# Hydrogenase-4 component J and a nanobody: reading the interface change by change

Target, hydrogenase-4 component J: MNGDIVFYRLNAKIMERDGDIPADAKQVIYYSLAIGHHVGVFDCFKPVLRCSGDFYQRLVTALPEGEARRKLDGIHRFGEITIDRSHTELLGAAIDQVSPALDSESADWLRELGTSLAAIEAEPAIYLMGRRL

Starting nanobody, numbered sequentially along the chain: EVQLVESGGGTVQPGGSLRLSCEVSGTGITVLGAGWDRQAPGKQRELVATIRDGRPNNYADSVKGRFAISRDKDKNTVYLEMNNLKPEDTAVYYCDVFLRREGRIADFTSWGQGTQVTVSS

Folding the sequences together gives this model.
Amino acid sequence: MNGDIVFYRLNAKIMERDGDIPADAKQVIYYSLAIGHHVGVFDCFKPVLRCSGDFYQRLVTALPEGEARRKLDGIHRFGEITIDRSHTELLGAAIDQVSPALDSESADWLRELGTSLAAIEAEPAIYLMGRRL
Amino acid sequence: EVQLVESGGGTVQPGGSLRLSCEVSGTGITVLGAGWDRQAPGKQRELVATIRDGRPNNYADSVKGRFAISRDKDKNTVYLEMNNLKPEDTAVYYCDVFLRREGRIADFTSWGQGTQVTVSS
């Protein structure tokens, strides 16, 4: 069953790392946050982007072969990815390259991703975690 | 620096078995997951199997039930057991690892040079 893809904005200065959460609890916490439920202190993990798995895979396939495409494909391959400042330039360049050739829905979604990349540039403690529900 | 050493490829008859190995080395890294891709001549690169947190995550439909991915955490080595091999499994197999550098938040991937698997009828 293809699940939705959700990206969450996290802040290492507010809560260190979600990697300390047991794998069993991560699924429940992130699912609850994606449907708008409160999960105590984890409310600081802000869902900021959402799309279907099929839509996401089309976006990934539209990217040129290379590191940016491989990075975003990590959700399909490994279930989740984490994006910080070390990837903002790489991903931003790839978005700029493909957006003119995309339909408006796809380009708008990538522009919203670009907004989160800009937030990371402005505050490096911010990072994104993308996962399949 | 991350280094990947793939081994275990070779030529086998249809119905045969091979075990691919991918040894991962490097200082200041944590291996989060790994996988195998393959690419036959003139074909697109294809995901074969992935593993994360010691649990298999994905298998291509064409290898389900025949291939098994596993990881030895102590040796930092990823394996692909390939059973009941078919001529269509002939390809270069690439190890792909999902990593995090010590002290960093973001993950990244690295991949090897590939190992040839040939299944000749």

Structures and outcomes alike are computed, not measured: a model predicts each complex, and the effect of each change is inferred from how that model scores the interface.

## N57Y with R100Y

Problem: The starting design is the first reference. Its N57, in CDR2, hydrogen-bonds through its side chain to the backbone of target R77. Its R100, in CDR3, sits near target R17, an uncomfortable pairing of like charges. What happens when both become tyrosine?

Solution: The variant is a much poorer predicted binder, so the reference stays. Y57 packs on target R77, F78 and G79 and hydrogen-bonds to R132, while Y100 packs on target A34. Yet the whole binder shifts, and binder R52 loses its hydrogen bond to the backbone of target E80. Possibly the bulky rings fit only by displacing better contacts; which tyrosine matters more is unresolved.

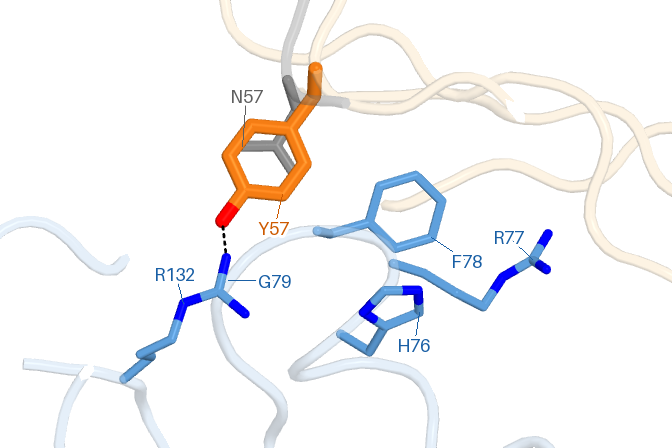
Close-up of N57Y, with the old side chain in gray, the new one in orange and target residues H76, R77, F78, G79 and R132 in blue. In every panel, a dashed line is a polar contact in that particular model; the discussion ignores those that don't recur across predictions.

## I51Q with F108M

Problem: Binder I51, in CDR2, lies lightly against target F78. Binder F108, late in CDR3, only grazes target K71. Can a polar glutamine replace the first and a flexible methionine the second?

Solution: Predicted binding is reduced, and the reference is kept. M108 finds more to touch, packing on target R70, G74 and F78, while Q51 still only brushes F78. The binder moves, however, and its T50 and N57 lose their hydrogen bonds to the backbone of target R77. Polar glutamine may suit the spot beside F78 poorly, but the two changes are not separated.

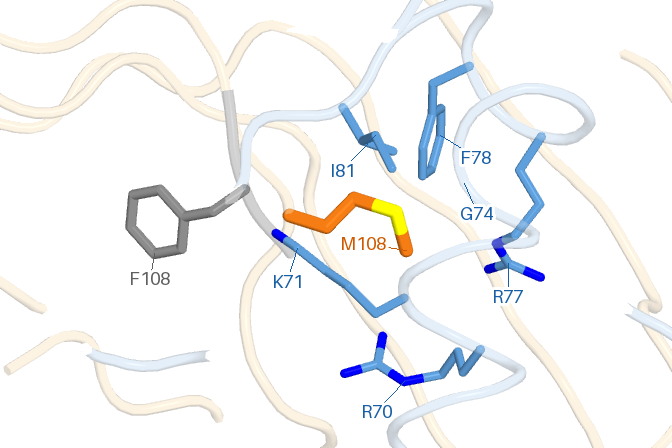
Close-up of F108M, the old binder laid onto the new pose, with target residues R70, K71, G74, R77, F78 and I81.

## D96N with A106G

Problem: Both positions are in CDR3. Binder D96 forms a salt bridge with target R77. Binder A106 hydrogen-bonds through its backbone to target D84 and packs on it. What follows when the first loses its charge and the second its side chain?

Solution: This variant is a better predicted binder and becomes the new reference. N96 merely sits near target R77 and F78, and G106 keeps its backbone hydrogen bond to D84. Binder D107 gains a backbone-to-backbone hydrogen bond with target T82, and binder W111 now packs on R77. Against that, N57 and N58 lose their hydrogen bonds to the target backbone. Small glycine may let the loop settle more closely, but the contacts explain the gain only in part.

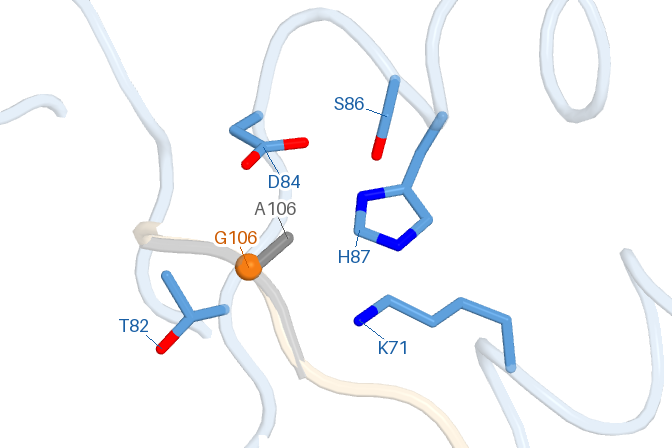
Close-up of A106G, with target residues K71, T82, D84, S86 and H87.

## R52S with T109A

Problem: Binder R52, in CDR2, does several jobs: its side chain hydrogen-bonds to the backbone of target F78 and E80, packs on both, and forms a salt bridge with E80. Binder T109, at the end of CDR3, only skims F78. How much depends on them?

Solution: By the score the variant is inferior, and the reference does not change. S52 is left with a faint touch on target F78, and A109 has no steady contact. The likely reason is that short, uncharged serine cannot replace arginine's charge and reach, although T109A may contribute.

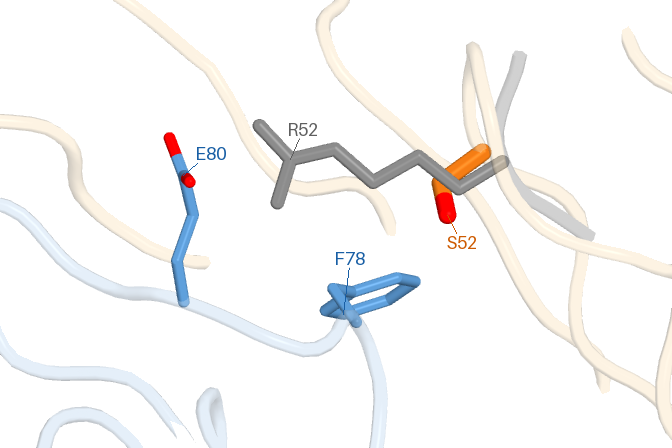
Close-up of R52S, with target residues F78 and E80.

## T50S with I51L

Problem: Binder T50, in CDR2, hydrogen-bonds through its side chain to the backbone of target R77 and packs on R77 and F78. Its neighbor I51 lies lightly against F78. Do close relatives of these residues serve as well?

Solution: Predicted binding is essentially unchanged, so the reference stands. S50 keeps the hydrogen bond and the packing on target F78 but no longer packs on R77; L51 behaves as I51 did. Serine retains the hydroxyl and leucine the greasy character, which probably explains the tolerance.

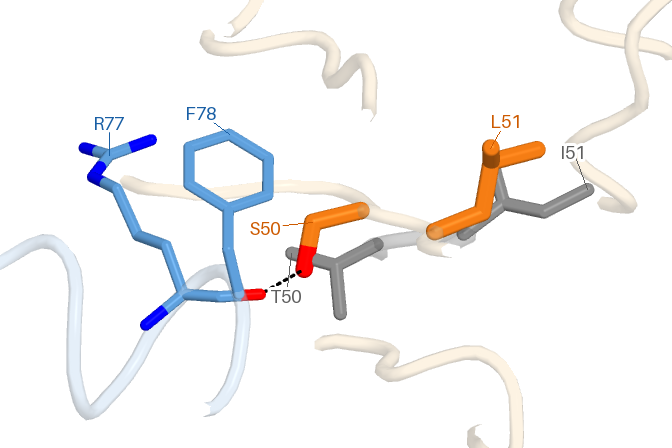
Close-up of T50S and I51L, with target residues R77 and F78.

## F98R with G106A

Problem: Binder F98, in CDR3, packs on target F78 and I81. Binder G106 hydrogen-bonds through its backbone to target D84. What if the first becomes a long positive arginine and the second goes back to alanine?

Solution: The pair is expected to hurt, and the reference is retained. R98 gains a salt bridge with target E80 and still packs on F78, while A106 keeps its backbone bond and packs on D84 again. But binder R52 loses its hydrogen bond to the backbone of E80 and comes close to target R131. One plausible reading is that two arginines crowd the same acidic residue; the share owed to G106A is unknown.

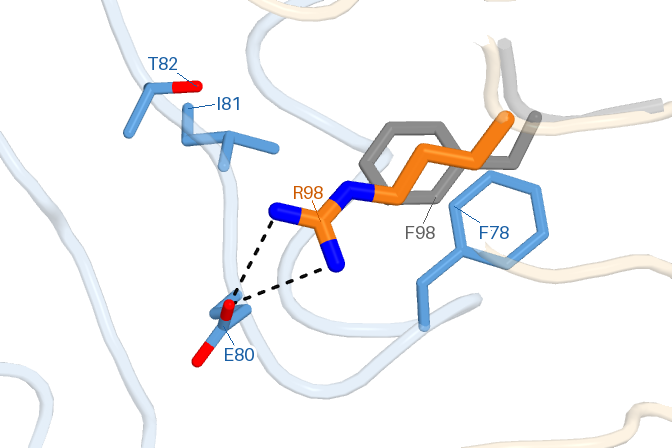
Close-up of F98R, with target residues F78, E80, I81 and T82.

## G33L with T50G

Problem: Binder G33, in CDR1, lies beside target F78 with no side chain to fill the space. Binder T50 supplies the hydrogen bond to the backbone of R77. Can bulk be added at one and removed at the other?

Solution: This is a far poorer predicted binder, and the reference remains. The model no longer places the nanobody with any confidence, so new contacts cannot be read. Glycine at 50 has no side chain to make the old hydrogen bond, and leucine at 33 may be too large, but the result does not say which weighs more.

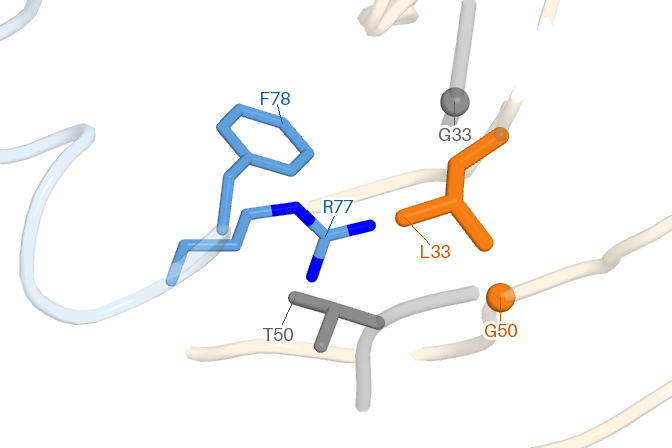
Close-up of T50G and G33L, with target residues R77 and F78.

## R55T with D107G

Problem: Binder R55, in CDR2, packs on target G79. Binder D107, in CDR3, is far busier: it forms a salt bridge with target K71, packs on I81 and T82, and makes hydrogen bonds to K71, T82 and H87. Can the loop do without these side chains?

Solution: Predicted binding is greatly reduced, and the reference holds. T55 makes no steady contact. G107 keeps only backbone hydrogen bonds, to target E80 and T82, and the binder shifts. Losing the acid that pairs with K71 is a likely cause, though R55T could add to the damage.

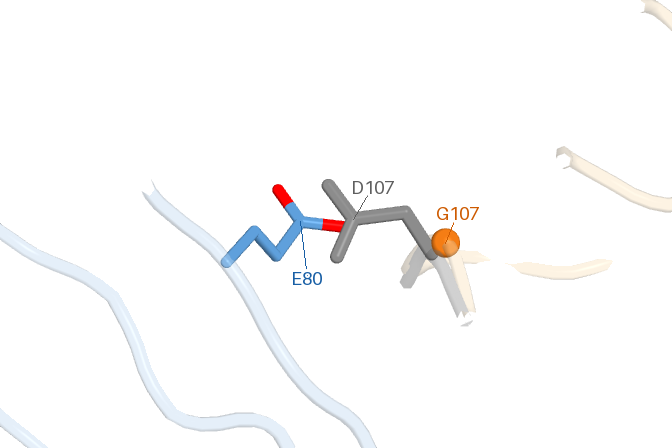
Close-up of D107G, the old binder laid onto the new pose, with target residue E80.

## F98N with D107N

Problem: Binder F98 packs on target F78 and I81, and binder D107 anchors to K71, T82 and H87. Does asparagine, polar but uncharged, do at either place?

Solution: Again the variant is much inferior by the score, leaving the reference in place. N98 packs only on target F78. N107 hydrogen-bonds to E80 and T82, but the contacts with K71 and H87 are gone and the binder has moved. Asparagine lacks both the greasy surface of phenylalanine and the charge of aspartate, which fits the loss without dividing the blame.

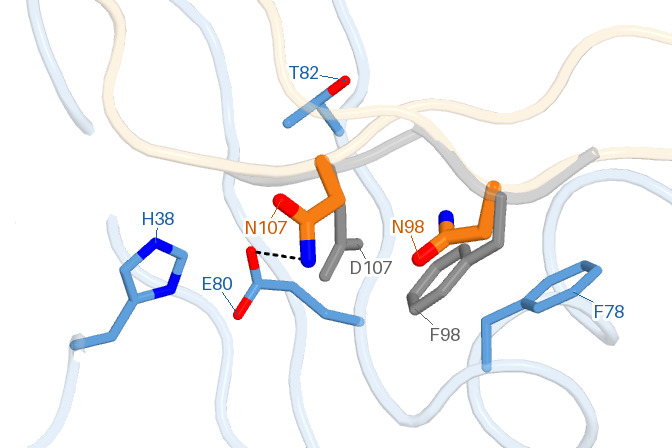
Close-up of D107N and F98N, the old binder laid onto the new pose, with target residues H38, F78, E80 and T82.

## R55W with F98L

Problem: Binder R55 packs on target G79, close to a positively charged strand. Binder F98 packs on target F78 and I81. What do a broad aromatic ring at 55 and a smaller greasy side chain at 98 bring?

Solution: The variant is superior by the score and becomes the new reference. W55 packs on target G79, R131 and R132. L98 keeps F78 but lets go of I81. Nearby, binder I105 and D107 gain backbone hydrogen bonds to target T82, and the D107 side chain bonds to T82 as well. Tryptophan's wide surface can cover the arginines without adding positive charge, a likely source of the gain, although F98L may share it.

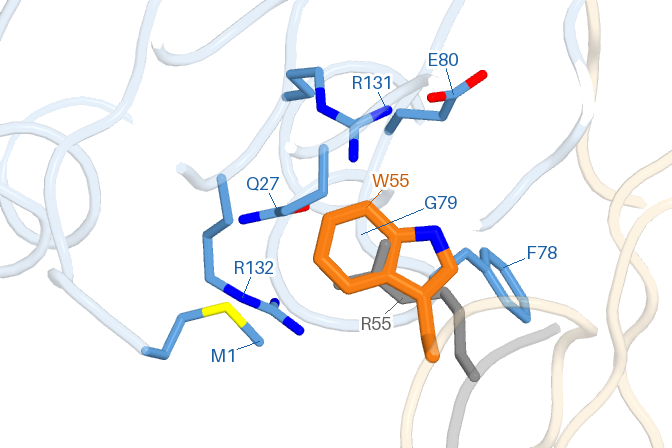
Close-up of R55W, with target residues M1, Q27, F78, G79, E80, R131 and R132.

## T30I with R100K

Problem: Binder T30, in CDR1, has no steady contact with the target. Binder R100 still sits near target R17, like charge beside like. Does isoleucine at 30 or lysine at 100 matter?

Solution: Predicted binding is about the same, and the reference is unchanged. I30 touches nothing steadily, and K100 remains near target R17. One position is idle and the other keeps its charge, so a flat result is unsurprising.

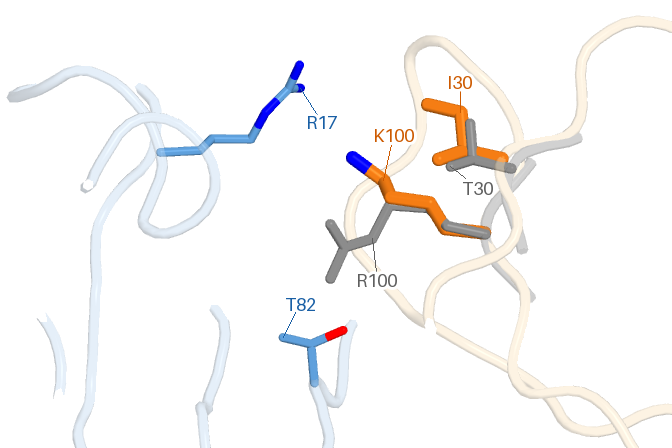
Close-up of R100K and T30I, with target residues R17 and T82.

## N96D with L99Y

Problem: In the current reference, binder N96 hydrogen-bonds to target R77, while binder L99 has no steady contact. Does restoring the acid at 96, with tyrosine at 99, alter the balance?

Solution: There is no clear difference, so the reference stays. D96 regains its salt bridge with target R77, and Y99 still reaches nothing. Binder F108 now packs on target S86 and H87, but I105 and D107 lose their backbone hydrogen bonds to T82. The gains and losses may simply offset each other.

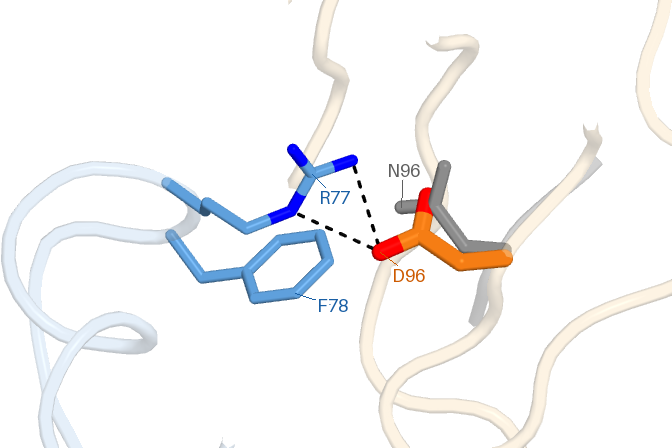
Close-up of N96D, with target residues R77 and F78.

## L99Y with R100K

Problem: Binder L99 is idle, and binder R100 faces target R17. Is the tip of CDR3 sensitive when both change together?

Solution: The score barely moves, and the reference is kept. Y99 has no steady contact, and K100 now lies lightly near target T82 instead of R17. Binder I105 and D107 lose hydrogen bonds to T82, while R104 gains one to S86. Neither changed side chain holds much of the target, which probably accounts for the small effect.

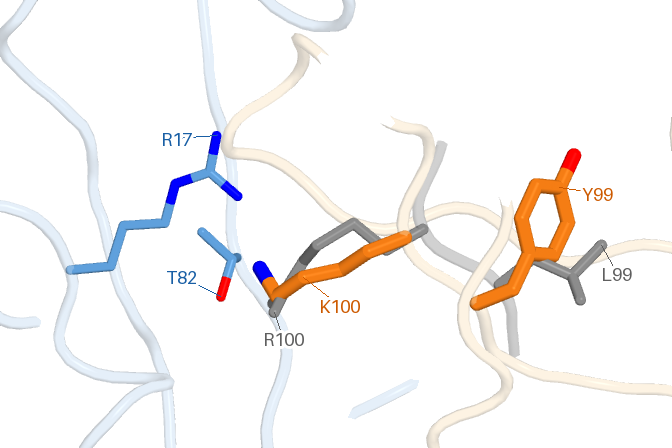
Close-up of R100K and L99Y, with target residues R17 and T82.

## T30I with R101Y

Problem: Neither binder T30 nor binder R101, in CDR3, has steady contact with the target. Can a greasy residue at one and an aromatic one at the other create any?

Solution: The variant is predicted to bind about as well as the reference, which is not replaced. I30 and Y101 both remain out of contact. Side chains that do not meet the target have little chance to help or hurt directly.

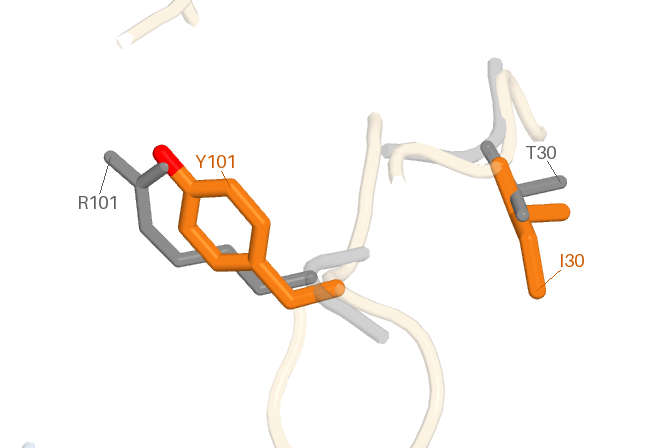
Close-up of T30I and R101Y, with no target residue near enough to be drawn.

## W55R with N96D

Problem: Binder W55 covers target G79, R131 and R132, and binder N96 hydrogen-bonds to target R77. What happens if both return to the residues of the starting design?

Solution: This is a poorer predicted binder, and the reference survives. R55 is left close to target D24 with only slight contact, while D96 forms its salt bridge with R77. Since N96D alongside L99Y makes little difference, the loss of tryptophan's packing is the likelier cause, though not a proven one.

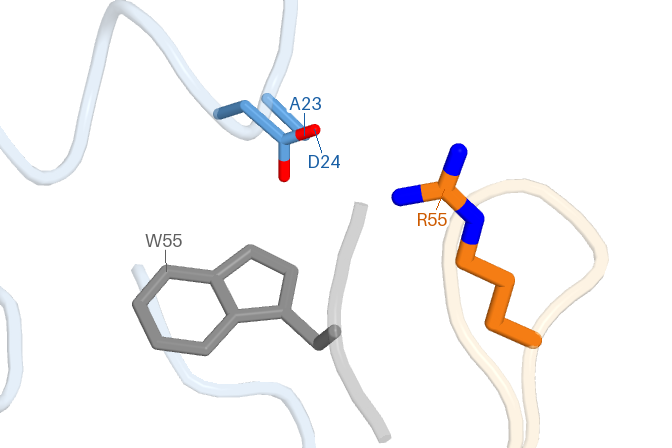
Close-up of W55R, the old binder laid onto the new pose, with target residues A23 and D24.

## D107N with T109S

Problem: Binder D107 forms a salt bridge with target K71 and a network of hydrogen bonds to K71, T82 and H87. Binder T109 just reaches F78. Is the negative charge at 107 needed if the shape is nearly preserved?

Solution: Predicted binding is reduced, so the reference carries on. N107 keeps the backbone hydrogen bonds and the packing on target I81 and T82, and its side chain hydrogen-bonds to K71. Only the salt bridge is missing there, which suggests that the charge itself counts. S109 loses its slight touch on F78, a smaller possible factor.

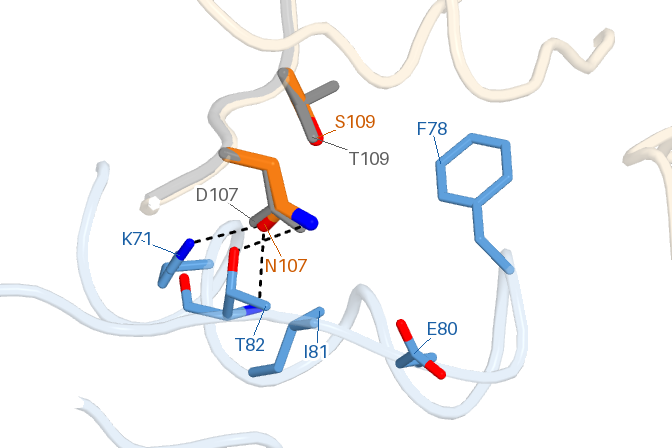
Close-up of D107N and T109S, with target residues K71, F78, E80, I81 and T82.

## A34V with F108Y

Problem: Binder A34, in CDR1, lies lightly by target F78, and binder F108 only grazes K71. Do a little more bulk and a new hydroxyl improve matters?

Solution: Predicted binding is practically unchanged, and the reference stays. V34 sits much as A34 did. Y108 hydrogen-bonds to target S86 and packs on H87, but binder W111 stops packing on R77. That trade may explain why the new contacts bring no visible gain.

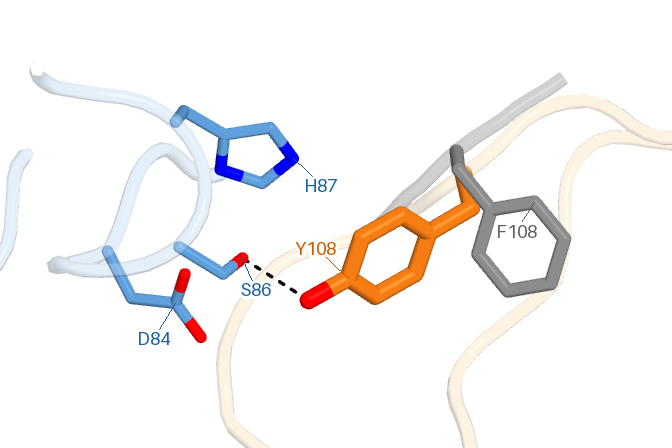
Close-up of F108Y, with target residues D84, S86 and H87.

## R52H with R104P

Problem: Binder R52 holds target E80 by a salt bridge and hydrogen-bonds to the backbone of F78 and E80. Binder R104, in CDR3, lies near target S86. Can histidine and proline take over?

Solution: The change is expected to hurt, and the reference is not displaced. H52 keeps the hydrogen bond to the backbone of target F78 and packs on F78 and E80, but its salt bridge is gone. P104 lies lightly near R17 and D84. Histidine is shorter than arginine and usually less charged, a probable reason for the loss; the part played by proline is unclear.

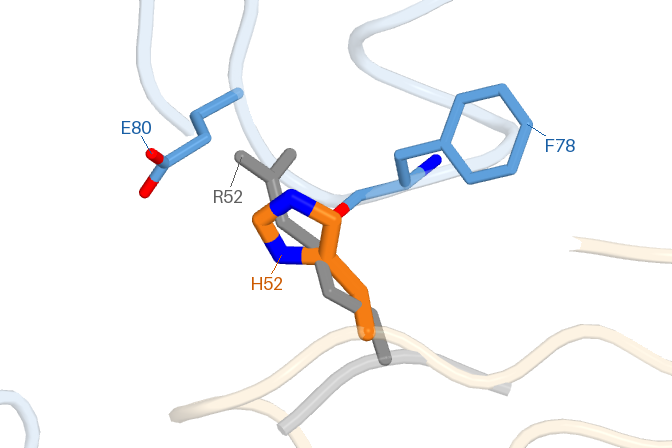
Close-up of R52H, with target residues F78 and E80.

## The best design

The last reference is the overall best: the starting nanobody with D96N, A106G, R55W and F98L. It is a far better predicted binder than the start.

Final nanobody: EVQLVESGGGTVQPGGSLRLSCEVSGTGITVLGAGWDRQAPGKQRELVATIRDGWPNNYADSVKGRFAISRDKDKNTVYLEMNNLKPEDTAVYYCNVLLRREGRIGDFTSWGQGTQVTVSS

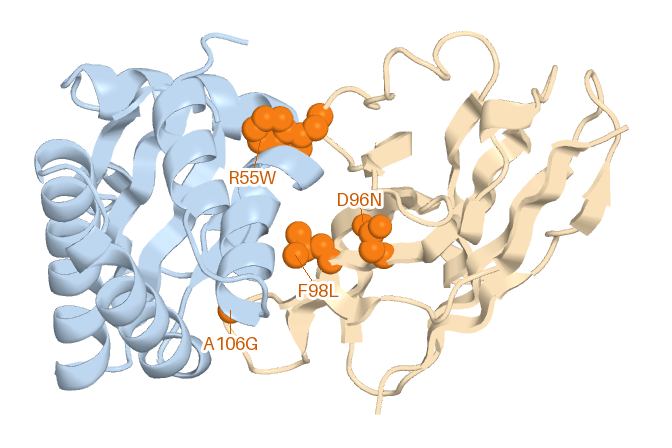
The whole final complex, target in pale blue and binder in pale orange, with the side chains that differ from the start as orange spheres.

## What this target wants from a binder

The predictions favor a nanobody that matches the charges around target residues 70 to 87 and covers the greasy surface of F78. At binder position 107 they favor aspartate, facing K71: glycine and asparagine both accompany losses, even when asparagine keeps most of the hydrogen bonds. At 52 they favor arginine, facing E80; serine and histidine each come with poorer results.

At 55, a broad aromatic side chain over G79, R131 and R132 looks best. Tryptophan arrives with a gain and its removal with a loss, though each time beside another change. At 50, a small hydroxyl residue suits the backbone of R77, since serine serves about as well as threonine. At 98, a greasy residue against F78 is the safer choice: leucine belongs to the best design, while arginine and asparagine appear only in losing pairs.

Position 96 seems to accept asparagine or aspartate near R77. Glycine at 106 is part of an improvement, but its own share is unknown. Positions 30, 99 and 101 look permissive, as does lysine at 100, so changes there promise little.

What to avoid is giving up the charges at 52 or 107, or adding bulk that may move the whole binder, a suspicion raised by leucine at 33 and tyrosine at 57 and 100. A new contact is worth having only if the older anchors stay in place.